# Varying a nanobody against a *Pseudomonas tremae* ABC transporter permease

Target, the permease (possibly a single domain of it): MLYLALIPAARGKGYGRNLLQGVQQAAEQIRCPVATVVWANNPHARQQYLALGFQVEEQDVAAARLIWYPGQTAAF

Starting nanobody, numbered sequentially like the target: EVQLVESGGGLVQAGGSLRLSCAASGSISRIYVMGWYRQAPGKQRVVVASILSDGITYYSNSVKGRFTISRDNAKNTVYLQMNSLKPEDTAVYYCWLDTENYKQYWGQGTQVTVSS

Computed backbone of the complex, before any changes:
Amino acid sequence: MLYLALIPAARGKGYGRNLLQGVQQAAEQIRCPVATVVWANNPHARQQYLALGFQVEEQDVAAARLIWYPGQTAAF
Amino acid sequence: EVQLVESGGGLVQAGGSLRLSCAASGSISRIYVMGWYRQAPGKQRVVVASILSDGITYYSNSVKGRFTISRDNAKNTVYLQMNSLKPEDTAVYYCWLDTENYKQYWGQGTQVTVSS
């Protein structure tokens, strides 16, 4: 199973907490990871994603690729 | 470099409590997010609780109401008070943080075992 991908949010705010938690809940039900990119100039969105359990998969000076795994996904 | 030192893990009976602590030492930038992950055998490491520098918190649904995260910004320390522990809380608990320079640091983990 690949990823549900969120389009990167613009600088300033990102998606709201309730929207992100709803996406995570939906992804839980279909056992699908959620992936997104956060721009380096958007620390608020980064903090929010990380607080919700997204993990940094890769990053450079411009952006970070983040992934969140549902709790039902078995470890490989 | 930066070191995260966890403490407070151990063996406890169901219904009991434990308090985890994690102190960040070394030359460290401003900490944006601190938190706790856990990994049960054969499972992925998942977030348990997190706290931003302004005090906003997040809890996974499985621990909400039972666990309380807090931080002491002056000491670069995060705490996890775990009450009403259940056998399904058995896992290795990892302290984790992210800094304003977008550097992530992880602790080595502390075992929490809840016997029925």

All structures and binding outcomes described here come from computation, and none has been measured.

## Variant 1

Together, p.Ile56Ser, p.Trp96Met and p.Gln104Tyr are expected to enhance affinity over the starting nanobody, and this variant becomes the baseline. In CDR3, Tyr104 keeps the glutamine's packing against target Val56 and adds a hydrogen bond to its backbone. Framework Tyr37 also gains a bond, to the backbone of target Phe54.

Ser56 in CDR2 and Met96 in CDR3 make no lasting contact, whereas the old residues grazed target Arg17 and packed on target Leu50, respectively. Tyr104 is a plausible source of the gain, but the mutations are not separated.

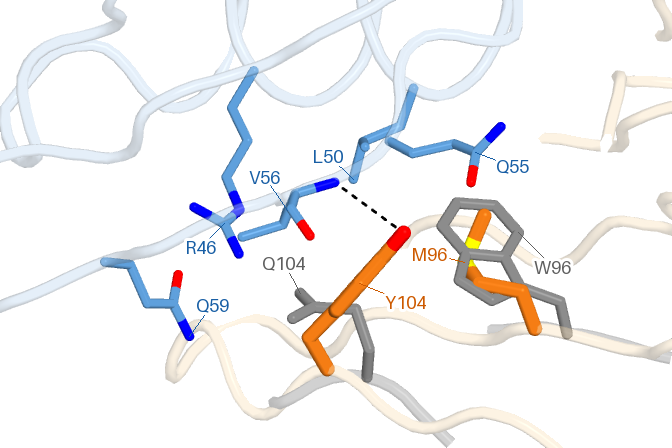
Mutations p.Gln104Tyr and p.Trp96Met, with old side chains in gray, new ones in orange and target residues, including Leu50 and Val56, in blue. Each close-up shows one of several predicted models, with close polar atoms joined by dashes; only those that persist from model to model count as bonds in the text.

## Variant 2

With p.Tyr32Ser, computed binding goes up, and the mutation joins the baseline. This CDR1 position packs against Gln47, on a target helix, both before and after. The contacts do not explain the gain, although a small polar residue may fit more easily beside the glutamine than a bulky ring.

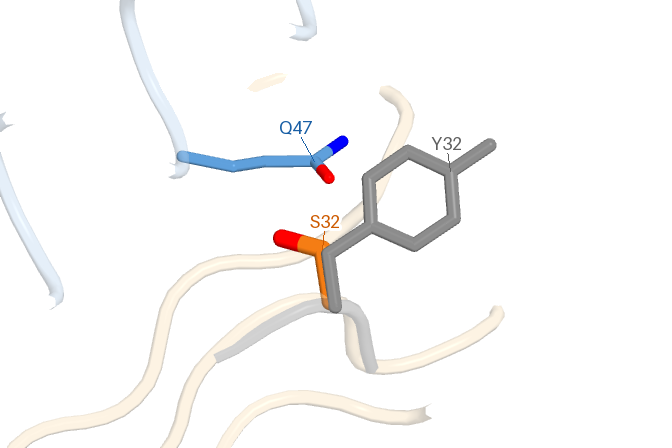
Mutation p.Tyr32Ser beside target Gln47.

## Variant 3

The combination of p.Met34Glu, p.Glu100Lys and p.Tyr104Gln is expected to reduce affinity and is set aside. Positions 34 (CDR1) and 100 (CDR3) have no stable contact in either form. Tyr104 covers target Leu50 and Val56 and bonds to the Val56 backbone, while glutamine only brushes this patch. Binder Tyr37 also loses its contacts with target Gly53 and Phe54. These losses may outweigh new hydrogen bonds from binder Ser32 and Ser53 to target Gln47.

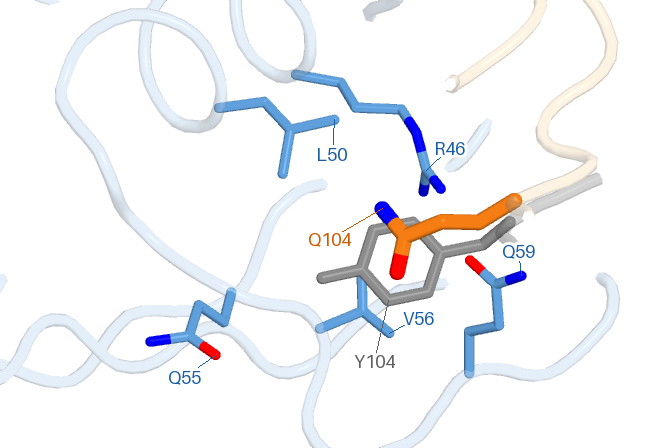
Mutation p.Tyr104Gln near target Arg46, Leu50 and Val56.

## Variant 4

Computed binding goes down sharply with p.Ser50Ile and p.Tyr104Gln, so the baseline stands. Ser50, in CDR2, hydrogen-bonds to the backbone of target Ala51. Isoleucine still packs on that alanine but has no hydroxyl to make the bond. Gln104 keeps only its packing on target Val56, and binder Tyr37 again loses Gly53 and Phe54 of the target. Either mutation could contribute.

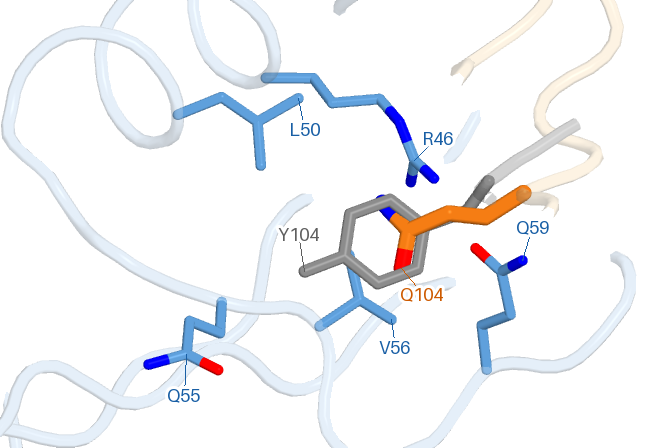
Mutation p.Tyr104Gln with target Leu50, Gln55 and Val56.

## Variant 5

Pairing p.Tyr58Thr with p.Asp98Thr is expected to reduce affinity greatly, and neither is kept. In CDR2, position 58 trades packing on target Ala51 and Leu52 for a hydrogen bond to target Arg17. In CDR3, position 98 stays against target Leu50 but trades a salt bridge with target Arg46 for a hydrogen bond to target Gln47. The new bonds seem a poor exchange for an aromatic surface and a charge pair.

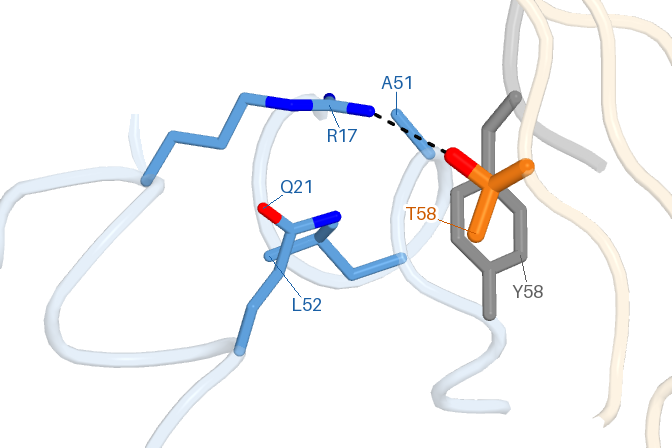
Mutation p.Tyr58Thr among target Arg17, Gln21, Ala51 and Leu52.

## Variant 6

For p.Val33Ile with p.Ser50Tyr, computed binding goes down steeply, and the baseline is retained. There, Val33 of CDR1 rests on target Gln47 and Leu50, and Ser50 sits against target Ala51. Both replacements are larger and may crowd the helix, but the variant cannot be placed reliably, so its contacts are unknown.

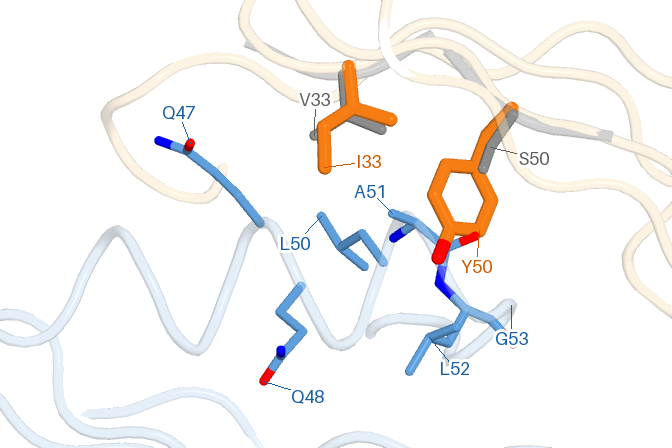
Mutations p.Ser50Tyr and p.Val33Ile, superimposed on the baseline pose near target Gln47, Leu50 and Ala51.

## Variant 7

Introducing p.Met34Glu and p.Ser53Asp is expected to enhance affinity, and both pass into the baseline. In CDR2, Asp53 forms a hydrogen bond to target Gln47 where serine had no lasting contact; a carboxylate is a good acceptor for a glutamine amide. Binder Ser32 switches from packing on Gln47 to bonding with it through both backbone and side chain, while binder Val33 loses its packing there.

Position 34 stays out of contact. An indirect role remains possible, since the Ser32 bonds also appear in variant 3, which shares Glu34.

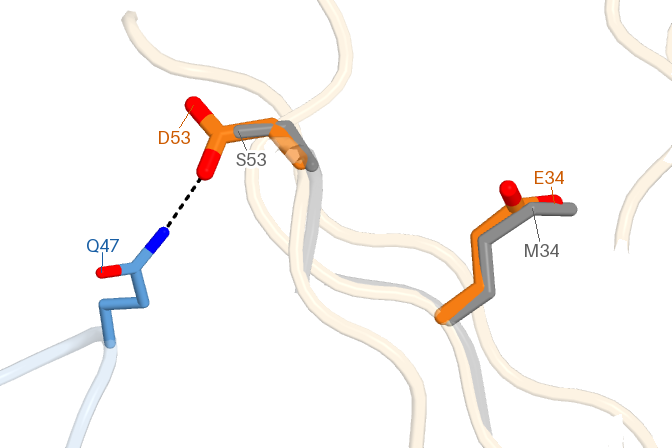
Mutations p.Ser53Asp and p.Met34Glu, shown with target Gln47.

## Variant 8

Mutation p.Thr57Ser leaves computed binding essentially unchanged and is not adopted. Both residues at this CDR2 position only graze target Arg17, so the lost methyl group probably has little to do at the interface.

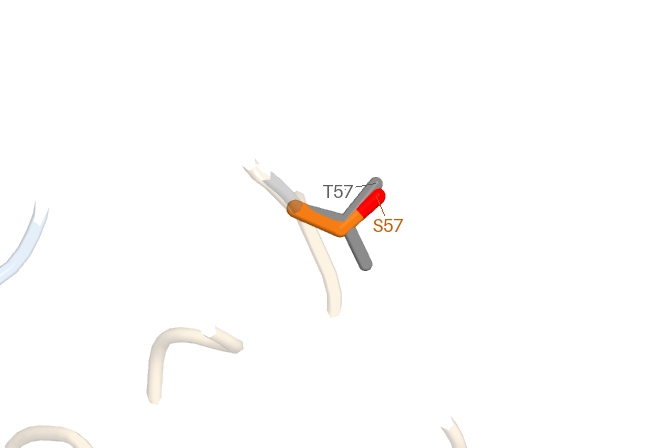
Mutation p.Thr57Ser, with no target residue near enough to draw.

## Variant 9

On its own, p.Ser50Val is expected to reduce affinity severely, and serine stays. No dependable binding arrangement emerges. Valine is only modestly larger, but it is branched and cannot donate a side-chain hydrogen bond to the backbone of target Ala51. Either difference could account for the result.

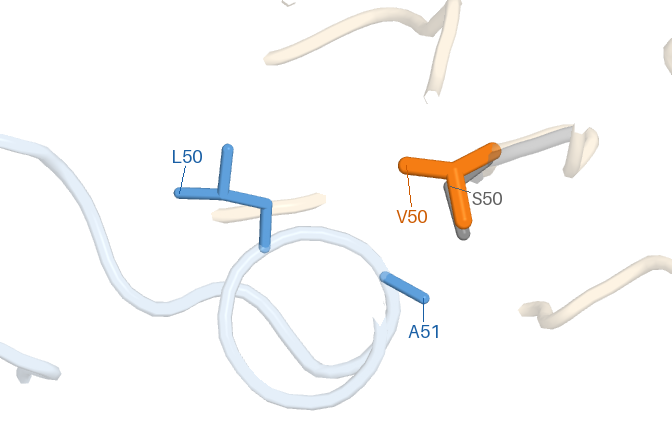
Mutation p.Ser50Val, overlaid on the baseline pose beside target Leu50 and Ala51.

## Variant 10

When p.Ser50Ile accompanies p.Asp98Met, computed binding goes far down, and both are dropped. The position of this variant on the target is uncertain. Chemically, the two hydrophobic side chains can supply neither the bond to target Ala51 nor the salt bridge to target Arg46, and their separate costs cannot be read here.

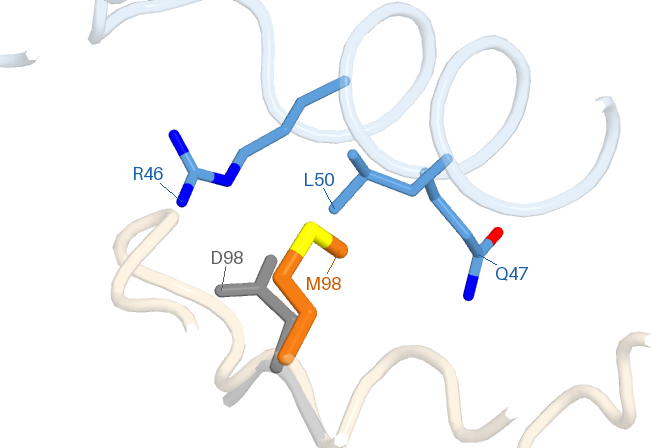
Mutation p.Asp98Met, overlaid on the baseline pose near target Arg46, Gln47 and Leu50.

## Variant 11

The single mutation p.Asp98His is expected to reduce affinity, so the baseline keeps aspartate. Histidine still packs on target Leu50, and it both packs against and hydrogen-bonds to target Arg46, but the salt bridge is gone. Binder Tyr37 loses its bond to target Phe54, and framework Trp106 its packing on target Gln55. Negative charge appears to matter here beyond simple contact with the arginine.

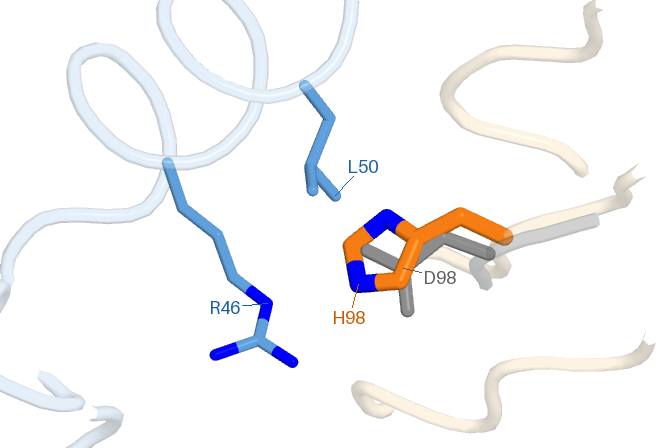
Mutation p.Asp98His beside target Arg46 and Leu50.

## Variant 12

With p.Tyr58Phe and p.Tyr102Leu, computed binding holds about level, and the baseline is unchanged. Phe58 packs on target Leu52 as tyrosine does, suggesting that the hydroxyl is dispensable. In CDR3, Leu102 gives up packing on target Pro43 and a hydrogen bond to the backbone of target Ala40. It still packs on target Ala40 and Arg46, and its own backbone still bonds to target Gln59.

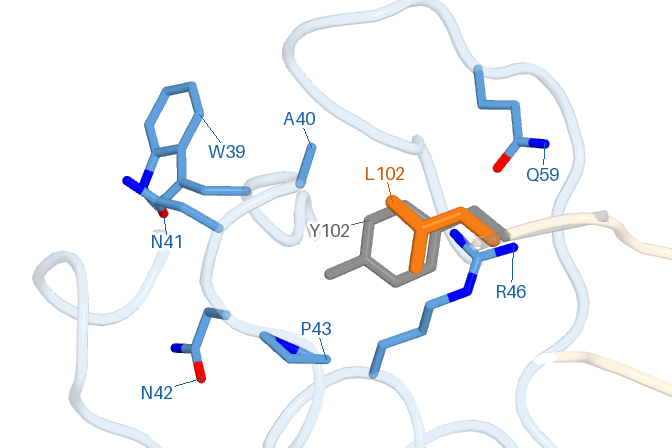
Mutation p.Tyr102Leu near target Ala40, Pro43, Arg46 and Gln59.

## Variant 13

Alone, p.Ser50Ile sends computed binding down sharply and is not carried forward. The nanobody shifts on the target, leaving Ile50 against target Trp39 instead of Ala51. Backbone hydrogen bonds from framework Gly42 and Gln44 to target Ala75 and Thr73 disappear, as does packing of binder Tyr37 on target Gly53. Ser50 thus seems to help set the position of the whole nanobody, and its replacement could explain much of variants 4 and 10.

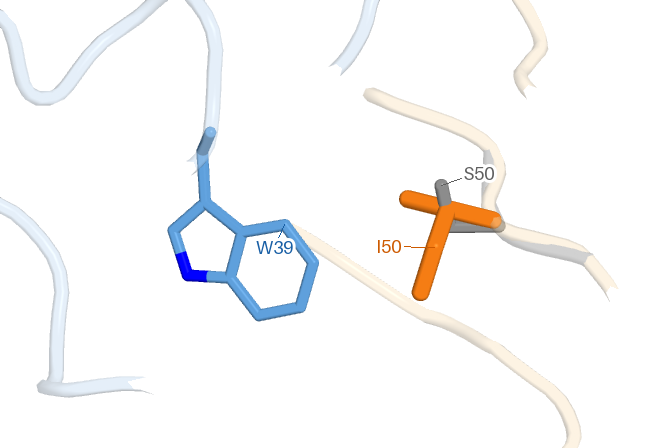
Mutation p.Ser50Ile near target Trp39, with the baseline nanobody superimposed on the variant's pose.

## Variant 14

Mutation p.Tyr102Asn is expected to leave affinity much as it is, and the baseline keeps tyrosine. Asparagine loses the ring's packing on target Ala40 and Pro43, but preserves the bonds to target Ala40 and Gln59 and adds one to target Arg46. Since leucine is also tolerated, the contacts common to all three residues, packing on Arg46 and a backbone bond to Gln59, may matter most.

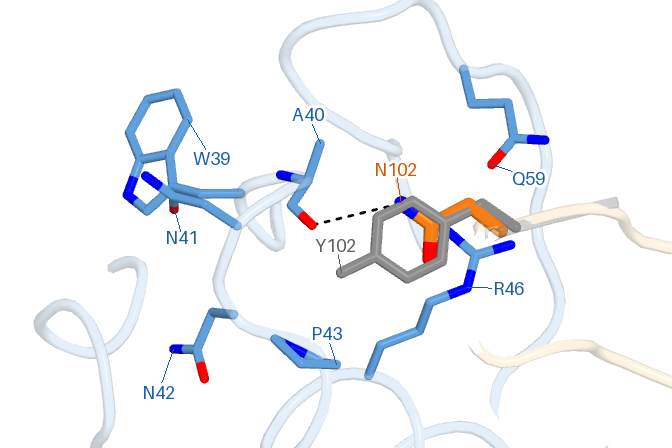
Mutation p.Tyr102Asn near target Ala40, Arg46 and Gln59.

## Variant 15

Combining p.Ser50Ile, p.Asp53Asn and p.Tyr102Lys is expected to reduce affinity greatly, and none is kept. The modelled complex is too uncertain to assign contacts. Asn53 removes a charge beside target Gln47, and Lys102 could bring a positive charge close to target Arg46. However, Ile50 alone produces a large predicted loss, so little can be concluded about the other two.

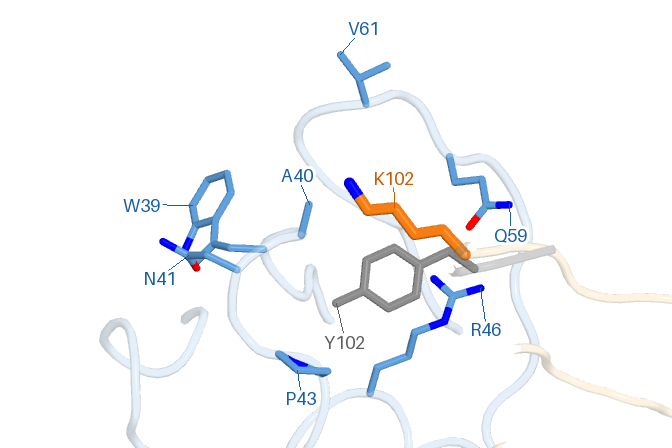
Mutation p.Tyr102Lys, overlaid on the baseline pose near target Ala40, Arg46 and Gln59.

## Variant 16

Computed binding goes down with p.Tyr58Trp and p.Tyr104Thr, leaving the baseline in place. Trp58 maintains the packing on target Leu52. Thr104 bonds to target Arg46 but loses the tyrosine's packing on target Leu50 and Val56 and its bond to the Val56 backbone. The short threonine is the likelier cause, although a cost from tryptophan is not excluded.

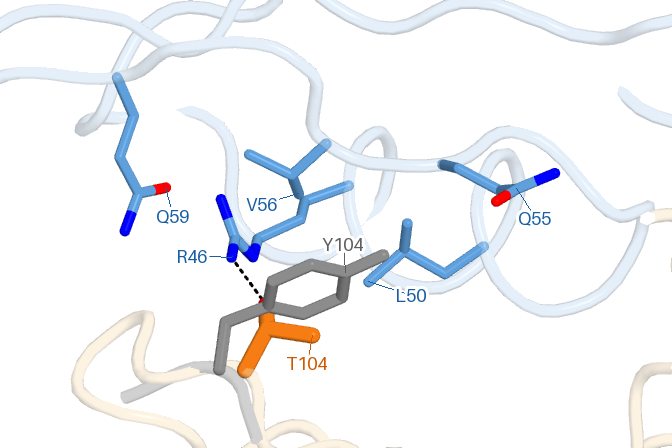
Mutation p.Tyr104Thr with target Arg46, Leu50 and Val56.

## Variant 17

By itself, p.Ser50Tyr is expected to reduce affinity drastically and is discarded. As in variant 6, no trustworthy placement is found. Tyrosine does carry a hydroxyl, but at the far end of a large ring, where it is unlikely to reproduce the serine's close bond to target Ala51.

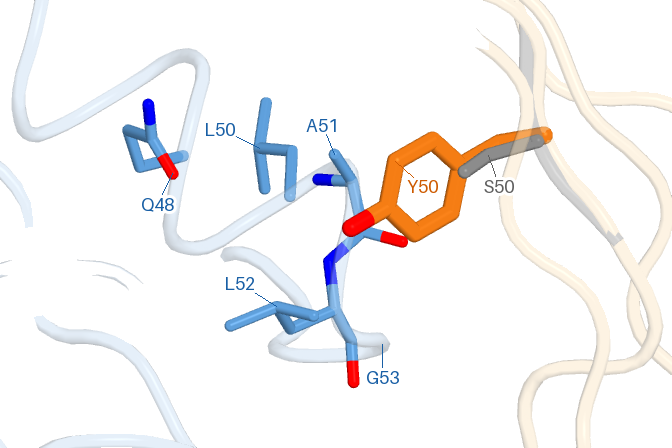
Mutation p.Ser50Tyr, superimposed on the baseline pose near target Ala51, Leu52 and Gly53.

## Variant 18

Three reversions, p.Ser32Tyr, p.Asp53Ser and p.Tyr104Gln, take computed binding far down, and the baseline stays. Tyr32 merely packs on target Gln47, and Ser53 has no stable contact, so these positions lose all their hydrogen bonds to it. Gln104 only skims target Leu50 and Val56, and binder Tyr37 and Trp106 lose contacts across target residues 53 to 55. The large drop probably reflects disruption of both patches at once.

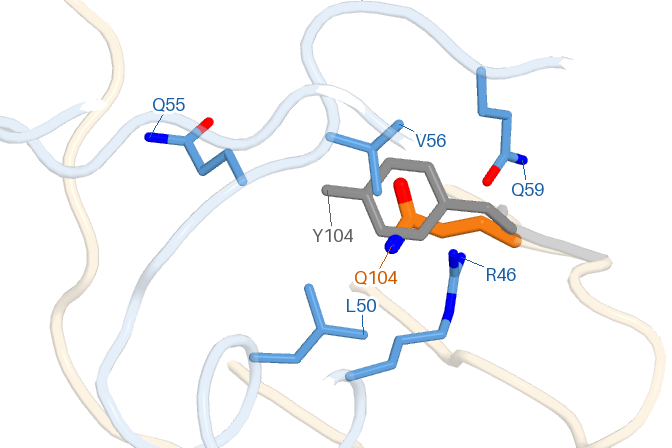
Mutation p.Tyr104Gln beside target Leu50, Gln55 and Val56.

## Variant 19

The set p.Ser32Asn, p.Asp53Ile and p.Tyr104Met is expected to reduce affinity and is not adopted. Asn32 packs on target Gln47 and keeps a side-chain bond to it, but the backbone bond is lost, and Ile53 makes no lasting contact. Met104 preserves packing on target Leu50 and Val56 without the hydrogen bond. That retained packing and the Asn32 bond may explain why the decline is milder than in variant 18.

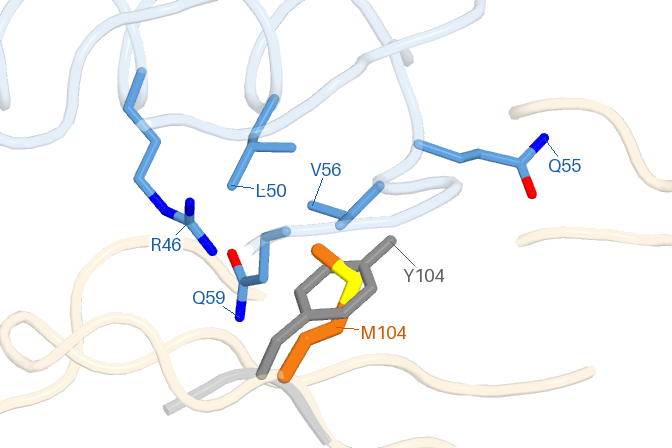
Mutation p.Tyr104Met against target Leu50 and Val56.

## The best design

Variant 7 is the best overall, with a confidently modelled interface and predicted binding far above that of the starting nanobody. It carries p.Tyr32Ser, p.Met34Glu, p.Ser53Asp, p.Ile56Ser, p.Trp96Met and p.Gln104Tyr.

Its sequence: EVQLVESGGGLVQAGGSLRLSCAASGSISRISVEGWYRQAPGKQRVVVASILDDGSTYYSNSVKGRFTISRDNAKNTVYLQMNSLKPEDTAVYYCMLDTENYKYYWGQGTQVTVSS

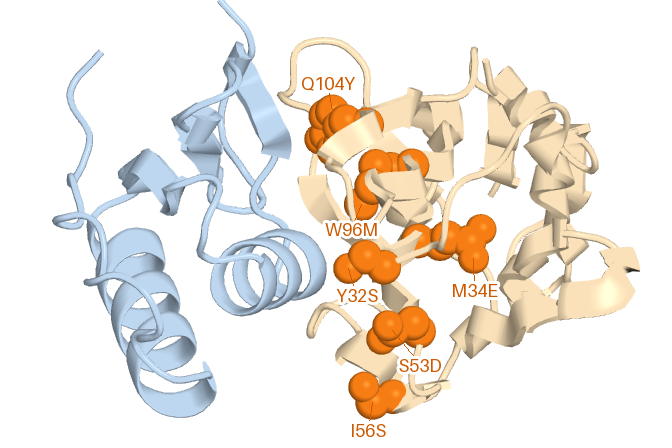
The whole complex, with the target in pale blue, the nanobody in pale orange and side chains that differ from the start as orange spheres.

## What this target wants from a binder

The predictions favor close polar contacts along the target helix running through Arg46 to Leu52. Binder position 50 calls for serine, small and able to bond to the backbone of target Ala51. Position 98 is best as an aspartate paired with target Arg46. Target Gln47 is well served by the hydrogen bonds of binder Ser32 and Asp53, although only serine's advantage over tyrosine is shown in isolation.

Aromatic residues are favored at two other sites, on evidence from combined mutations. Binder Tyr104 both covers target Leu50 and Val56 and bonds to the backbone, while tyrosine or phenylalanine at 58 covers target Leu52. Framework Tyr37, Gly42, Gln44 and Trp106 extend the interface but are never mutated. Position 102 accepts tyrosine, leucine or asparagine, and position 57 accepts threonine or serine.

Above all, the predictions argue against branched hydrophobic or bulky residues at position 50. They also discourage removing the charge at 98, or giving up the ring at 58 or 104 in exchange for a new hydrogen bond elsewhere.